Client: How can a nanobody grip a helical surface where greasy side chains sit among histidines and acids? My target is a bacterial HTH hxlR-type domain-containing protein.

Target: MATGKKDASCPVETTLKVIGGKWKVLIIHFLLEDTKRFGELAKCLGRISPKTLAQQLRELEEDGVIAREVFAQVPPKVEYTITSLGITLSPILHAMADWGTFLEARQEKTKRTSRNSSPAD

Starting nanobody: QVQLQESGGGLVQPGGSLRLSCAASGFTLSAYDMSWVRQAPGEGREWVSSIEPGSDITYYADSVKGRFTIARDNVKNTLYLLMDSLKSDDTAVYYCARKTFISPDPDSWGQGTQVTVSS

Computed backbone of the complex, before any changes:
Amino acid sequence: MATGKKDASCPVETTLKVIGGKWKVLIIHFLLEDTKRFGELAKCLGRISPKTLAQQLRELEEDGVIAREVFAQVPPKVEYTITSLGITLSPILHAMADWGTFLEARQEKTKRTSRNSSPAD
Amino acid sequence: QVQLQESGGGLVQPGGSLRLSCAASGFTLSAYDMSWVRQAPGEGREWVSSIEPGSDITYYADSVKGRFTIARDNVKNTLYLLMDSLKSDDTAVYYCARKTFISPDPDSWGQGTQVTVSS
């Protein structure tokens, strides 16, 4: 019988499951700066559907990265805030960005060298 | 509203010391890559020092290693640059800068504080 547990647990994979995808890093970025309402996040993110944003926020809340707070008023006010756990992702994301910047600079050098290579012959 | 305000510059003799401050408002300073950058008259901006978000890990340009110390006070939300053994080459406007993880360049700068080292 093939096992349904096909992955040996990799700690990096655990992190990727939390922050992976198109939108979660951007949501974390905007919430690190300030608490935001759903509509404010949608505006910051641009071309995200309300259904997709709601799902992304639900997943981040389930993972403990953000908190959703409901204020009893008419109409109800709902805010999203980065948690203390979510803040611990900031050094990780900055390190990823530094490496990405390094890689882009290295690739640009290789591209220029290739393009500027001239067969002197 | 993200704001950075430097202070603590002034005139000092070679070998002297200064402490620069950068008061941050509108964001939690410890969640961002924070840097000191300086600009001498007629020159481009030169990176001086950085401190990583969430840690004590610090980096320094070779020209200032062993003389300058970057520090962060999370209670006051303030970044510091402790400058010792100052040289005339350290004369510049000193800026603090914030970098996010979605851009390779700083997104916020202070107005700067002048440091002048002369005898």
């Amino acid at each position: 019988m093939a096992t349904g547990k096909k992955d040996a647990s990799c700690p990096v994979e655990t992190t990727l499951k939390v922050i992976g995808g198109k939108w979660k890093v951007l949501i974390i970025h905007f919430l690190l700066e300030d608490t935001k309402r759903f509509g404010e996040l949608a505006k910051c993110l641009g071309r995200i559907s309300p259904k997709t944003l709601a799902q992304q926020l639900r997943e981040l809340e389930e993972d403990g990265v953000i908190a959703r707070e409901v204020f009893a008023q008419v109409p109800p006010k709902v805010e999203y805030t980065i948690t203390s756990l979510g803040i611990t992702l900031s050094p990780i994301l900055h390190a990823m960005a530094d490496w990405g910047t390094f890689l882009e600079a290295r690739q640009e050098k290789t591209k220029r060298t290739s393009r500027n290579s001239s067969p002197a012959d | 509203q993200v704001q950075l305000q430097e202070s603590g510059g002034g005139l000092v003799q070679p070998g002297g010391s200064l402490r620069l401050s950068c008061a941050a408002s509108g964001f939690t300073l410890s969640a961002y890559d924070m840097s000191w950058v300086r600009q001498a008259p007629g020159e481009g901006r030169e990176w001086v020092s950085s401190i990583e978000p969430g840690s004590d890990i610090t980096y320094y340009a070779d020209s200032v290693k062993g003389r300058f110390t970057i520090a962060r006070d999370n209670v006051k939300n303030t970044l510091y640059l402790l400058m010792d053994s100052l040289k005339s080459d350290d004369t510049a406007v000193y800026y603090c800068a914030r970098k996010t993880f979605i851009s390779p360049d700083p997104d916020s700068w202070g107005q700067g504080t002048q440091v002048t080292v002369s005898s």

Consultant: It must cover nonpolar patches while accommodating nearby charges. All structures and outcomes here are computed predictions, and real binding may differ. Numbering runs sequentially along each chain, without an antibody scheme.

Client: What about Y32W/R98H? Binder Tyr32 hydrogen-bonds to the backbone of target Glu33, and binder Arg98 forms a salt bridge with that glutamate.

Consultant: This mutant ranks far worse than the start and cannot be placed reliably. Histidine, shorter and mostly neutral, probably loses the bridge, and tryptophan may fit poorly.

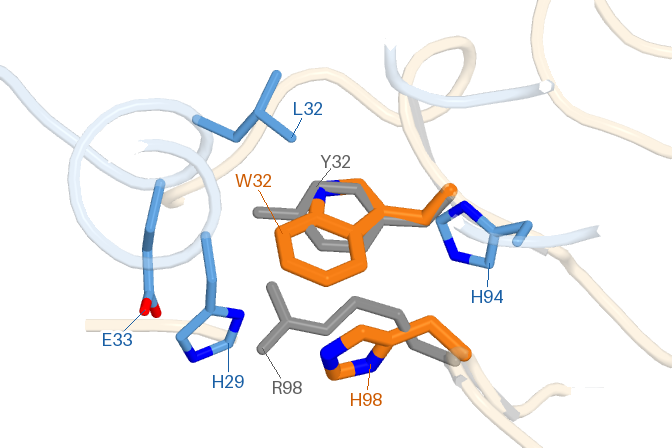
Y32W/R98H overlaid on the starting pose near target Leu32 and Glu33, with old side chains gray, new ones orange and target residues blue. Here and below, any dashes link polar atoms that lie close in one sampled model; the discussion ignores those that don't recur across predictions.

Client: And A31Q/D33Y/P53I? In CDR1, Ala31's backbone hydrogen-bonds to target Ser90 and Asp33 lies near target Asp98; CDR2's Pro53 rests on target Pro91 and His94.

Consultant: Predicted affinity falls sharply, with no dependable binding orientation. The larger side chains may crowd the target helix.

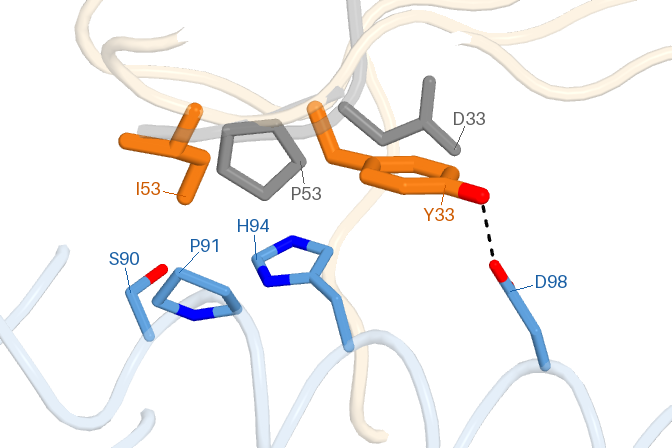
P53I/D33Y beside target Pro91, His94 and Asp98.

Client: D33L/T100R? That removes the acid facing target Asp98 and replaces CDR3's Thr100, which touches target His29.

Consultant: It is predicted to bind far worse, and its placement is uncertain. Any relief of repulsion is perhaps outweighed by arginine's bulk or leucine's poor match to an acid.

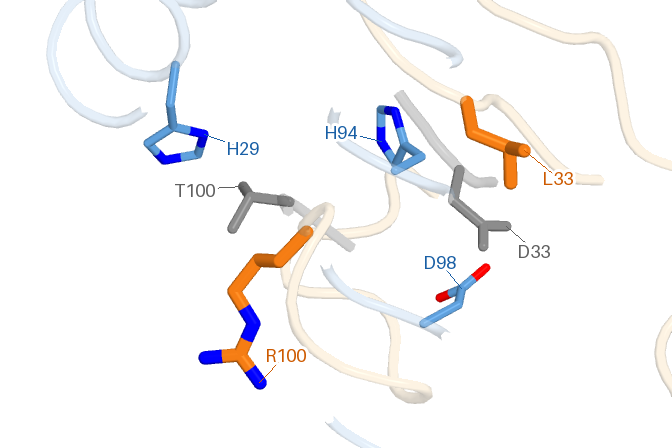
D33L/T100R with target His29, His94 and Asp98.

Client: How about A31H/P53S/T100H, at the contacts with target Ser90, Pro91, His94 and His29?

Consultant: The modelled interface deteriorates badly, leaving no trustworthy arrangement. The histidines may be too large, and serine lacks proline's rigid nonpolar ring.

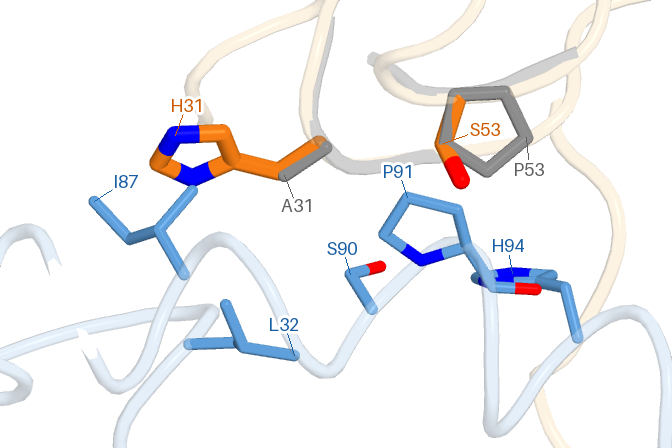
A31H/P53S overlaid on the starting pose near target Ser90, Pro91 and His94.

Client: G26A/F101Y/I102T? Binder Gly26 grazes target Glu33. In CDR3, Phe101 nestles among target Val25, Ile28, His29, Leu32, Leu93 and His94, while Ile102 meets target His29.

Consultant: This ranks far worse, without a settled pose. Adding hydroxyls to a largely greasy contact plausibly makes it costlier to bury.

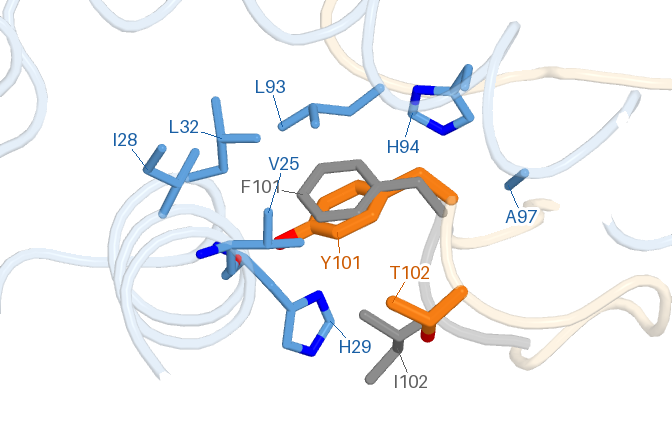
F101Y/I102T overlaid on the starting pose among target Val25, His29 and Leu93.

Client: What if those same CDR3 contacts become F101R/I102Y?

Consultant: Predicted affinity falls steeply, and no credible complex emerges. Burying arginine's charge in the phenylalanine pocket is a likely problem, though tyrosine may contribute.

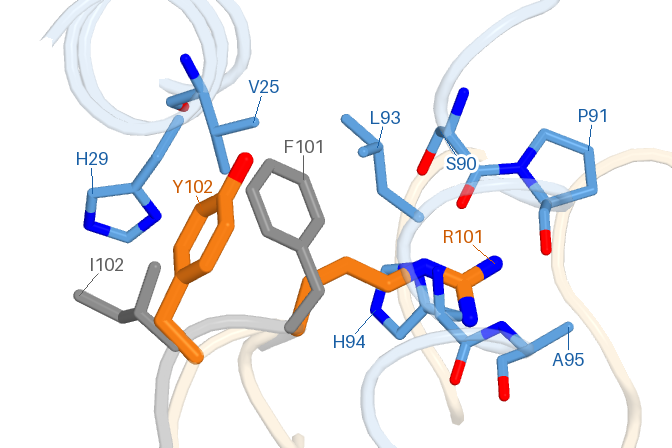
F101R/I102Y overlaid on the starting pose near target Val25, His29 and His94.

Client: G54L/P104R? CDR2's Gly54 only brushes target Pro91, as CDR3's Pro104 does target Thr101.

Consultant: The mutant ranks better and becomes the current lead. Leu54 covers target Ile87 and Pro91, Arg104 pairs with target Glu104, and binder Pro53 now also touches target Ser90. Both the nonpolar packing and the salt bridge may help.

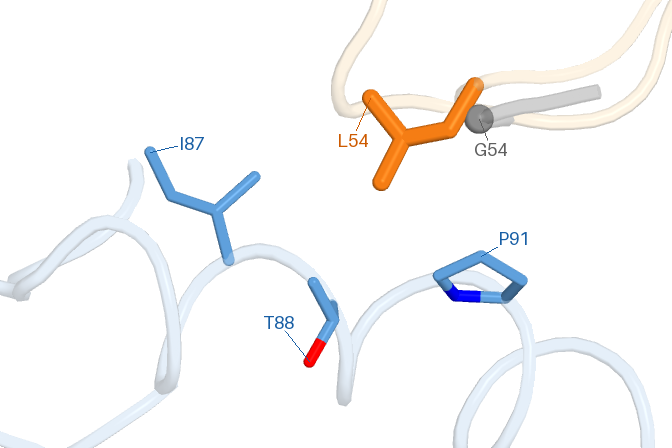
G54L beside target Ile87, Thr88 and Pro91.

Client: On that lead, T28R/D33R/I102M? CDR1's Thr28 has no lasting contact, Asp33 touches and hydrogen-bonds to target His94 near target Asp98, and Ile102 lies against target Leu26 and His29.

Consultant: Predicted affinity rises, so all three swaps join the current lead. Arg28 reaches target Ile87, Met102 keeps isoleucine's partners, and Leu54 adds target Thr88. Arg33 stays against target His94 and takes over binder Lys99's salt bridge to target Asp98. Turning repulsion into attraction probably helps, but that swap is not isolated.

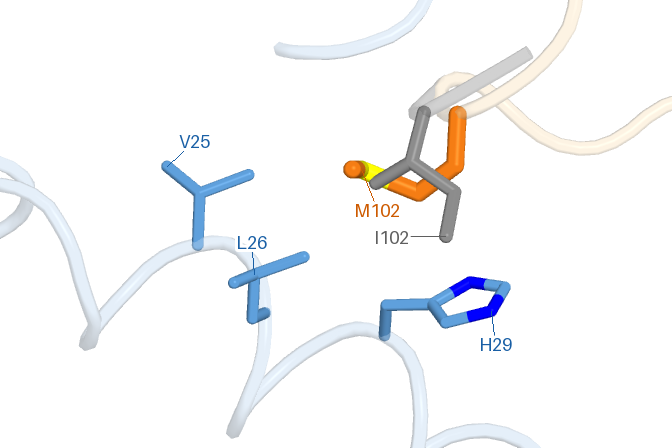
I102M beside target Val25, Leu26 and His29.

Client: Y32N/F101Y/R104K? Binder Tyr32 contacts target Leu32 and Glu33, Phe101 fills its pocket, and Arg104 pairs with target Glu104.

Consultant: It ranks far below the current lead. Lys104 keeps the bridge and Tyr101 hydrogen-bonds to the backbone of target Val25 and His29, but Asn32 loses steady contact. The new bonds apparently cannot offset the other changes.

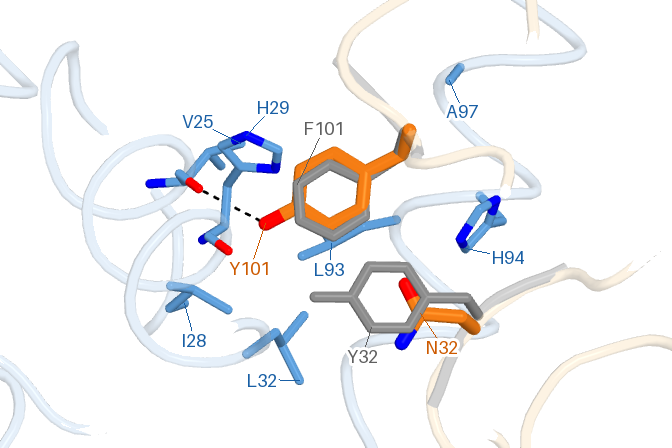
F101Y/Y32N with target Val25, His29 and Leu32.

Client: And Y32I/K99Y? Besides that tyrosine on target Leu32 and Glu33, it replaces binder Lys99, now just skimming target His94.

Consultant: The modelled interface deteriorates greatly. Tyr99's backbone hydrogen-bonds to target His94, but Ile32 scarcely reaches target Leu32 and Ser90. Losing Tyr32's packing and hydrogen bond is a plausible cause.

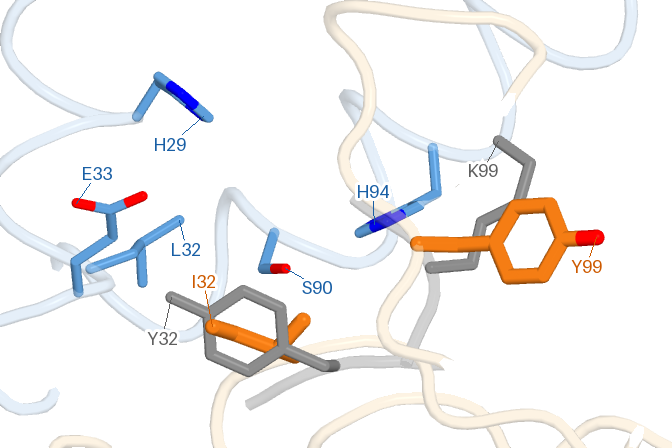
Y32I/K99Y with target Leu32, Glu33 and His94.

Client: A31S/L54F? Binder Ala31 contacts target Leu32 and Ser90, while Leu54 covers target Ile87, Thr88 and Pro91.

Consultant: This is predicted to bind much worse. Ser31 makes only glancing contact, and Phe54 sits on target Leu32, Ile87 and Ser90. Binder Arg28 and Tyr32 lose their packing and Arg98 its salt bridge, suggesting that the nanobody shifts, perhaps to accommodate the ring.

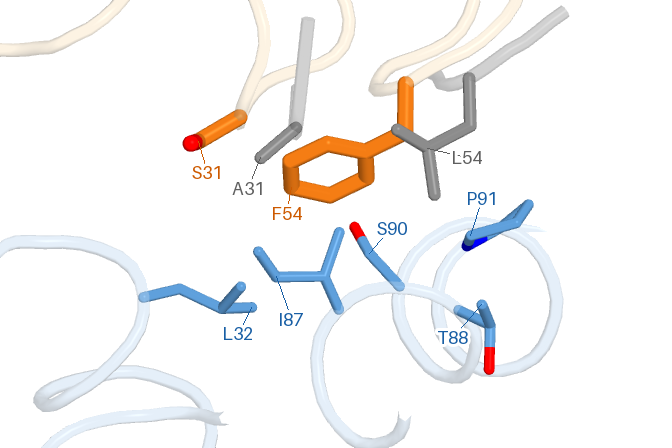
L54F/A31S with target Leu32, Ile87 and Ser90.

Client: R33H/M102G? Binder Arg33 engages target His94 and Asp98, and Met102 lies on target Leu26 and His29.

Consultant: Predicted affinity falls a long way, with no reliable pose. Histidine probably cannot sustain the salt bridge, and glycine removes packing while loosening the loop.

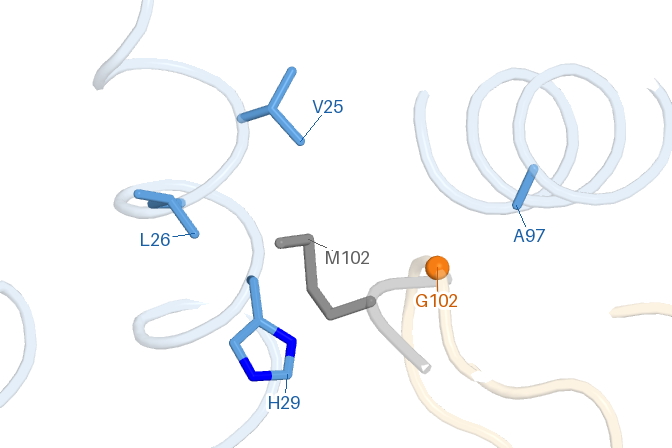
M102G overlaid on the lead's pose near target Leu26 and His29.

Client: What of R98Y/T100S/R104K? The binder's arginines pair with target Glu33 and Glu104, and its threonine touches target His29.

Consultant: The mutant ranks far worse. Lys104 retains its bridge, but Tyr98 has no stable partner and Ser100 hardly reaches the target. Binder Tyr32 loses its contacts too, and Leu54 leaves target Pro91. Arg98 or Thr100 may help seat the neighbouring loops.

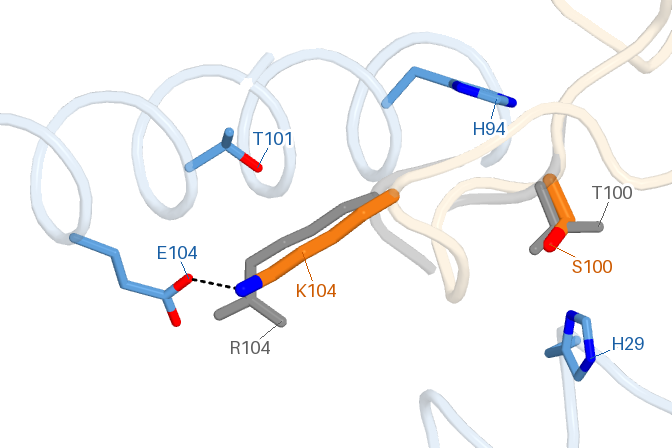
R104K/T100S with target His29, His94 and Glu104.

Client: G26D/R33K/M102G? Binder Gly26 grazes target Glu33, Arg33 bridges to target Asp98, and Met102 covers target Leu26 and His29.

Consultant: The modelled interface deteriorates severely, and placement becomes unreliable. Lysine preserves the charge, but its shorter reach, the missing methionine or a new acid near target Glu33 could each hurt.

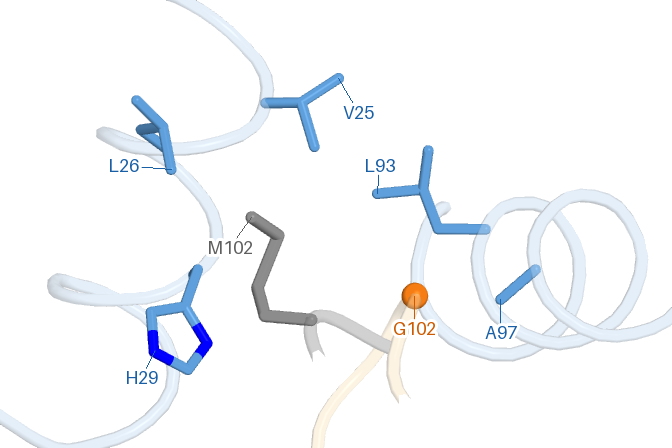
M102G overlaid on the lead's pose by target Val25, Leu26 and His29.

Client: K99N/F101H? Binder Lys99 brushes target His94, while Phe101 sits among target Val25, His29, Leu93 and His94.

Consultant: It is predicted to bind far worse, with no convincing orientation. Since the lysine touches so little, the smaller, more polar ring at 101 is the likelier cause.

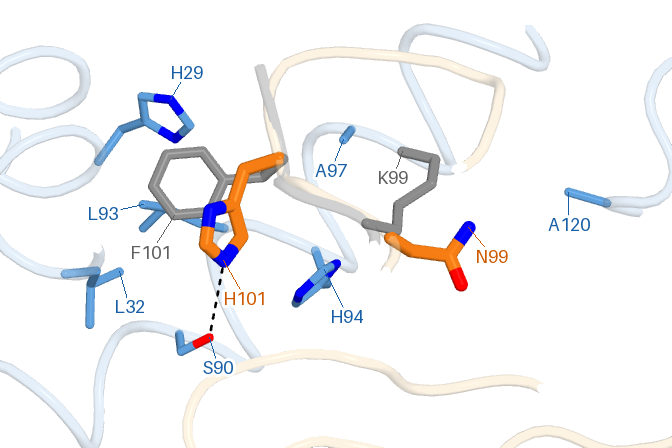
F101H/K99N with target His29, Leu93 and His94.

Client: R33D/M102I/R104P? That restores starting residues where the lead contacts target His94 and Asp98, Leu26 and His29, and Glu104, respectively.

Consultant: It ranks worse than the current lead. Asp33 again faces target Asp98, although binder Lys99 regains its bridge there. Ile102 misses target Leu26, and Pro104 merely grazes target Thr101. Poorer charge matching probably contributes.

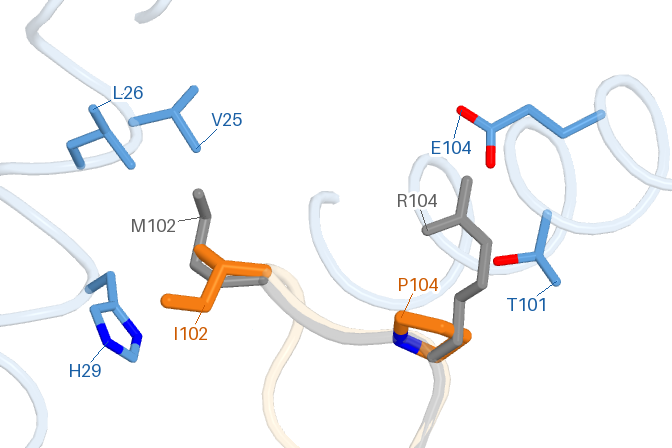
M102I/R104P with target Leu26, His29 and Glu104.

Client: L54T/F101R? The binder's leucine covers target Ile87, Thr88 and Pro91, and its phenylalanine occupies the pocket by target Val25 and Leu93.

Consultant: Predicted affinity falls heavily, leaving the complex ill-defined. Both swaps put polar groups against greasy surfaces, which likely weakens packing.

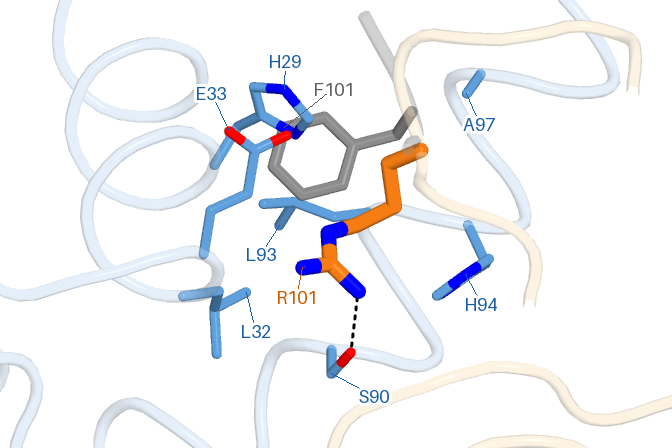
F101R among target His29, Leu32, Leu93 and His94.

Client: Which design comes out on top?

Consultant: The one carrying T28R/D33R/G54L/I102M/P104R. It ranks far better than the start, with a confidently predicted interface.

Its sequence: QVQLQESGGGLVQPGGSLRLSCAASGFRLSAYRMSWVRQAPGEGREWVSSIEPLSDITYYADSVKGRFTIARDNVKNTLYLLMDSLKSDDTAVYYCARKTFMSRDPDSWGQGTQVTVSS

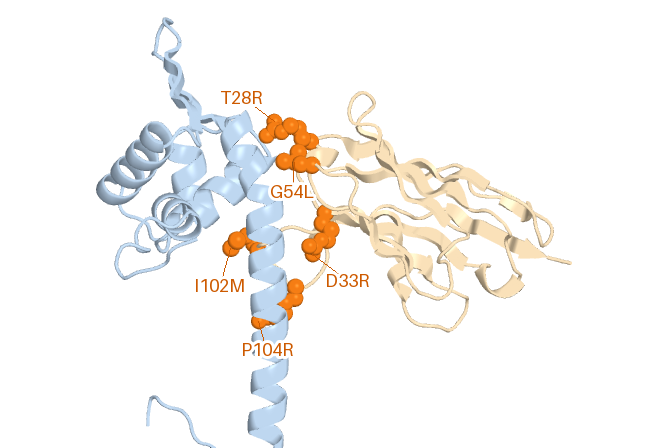
The final complex, with the target pale blue, the binder pale orange and side chains that differ from the start as orange spheres.

Client: So what does this target want from a binder?

Consultant: The predictions favor a nonpolar centre flanked by positive charges. Binder Phe101 fills the pocket at target Val25, His29, Leu93 and His94, with Thr100 and a greasy Met102 alongside. Binder Pro53, Leu54 and Arg28 cover the target helix around Ile87 and Pro91. Small Ala31 and aromatic Tyr32 combine packing on target Leu32 with hydrogen bonds. Binder Arg33, Arg98 and Arg104 meet target Asp98, Glu33 and Glu104, respectively.

Because the swaps come in groups, individual preferences remain inferences. Still, the predictions argue against more polar residues at binder position 101, glycine at 102, an acid at 33, a bulky ring at 54, and replacing Ala31, Tyr32, Arg98 or Thr100.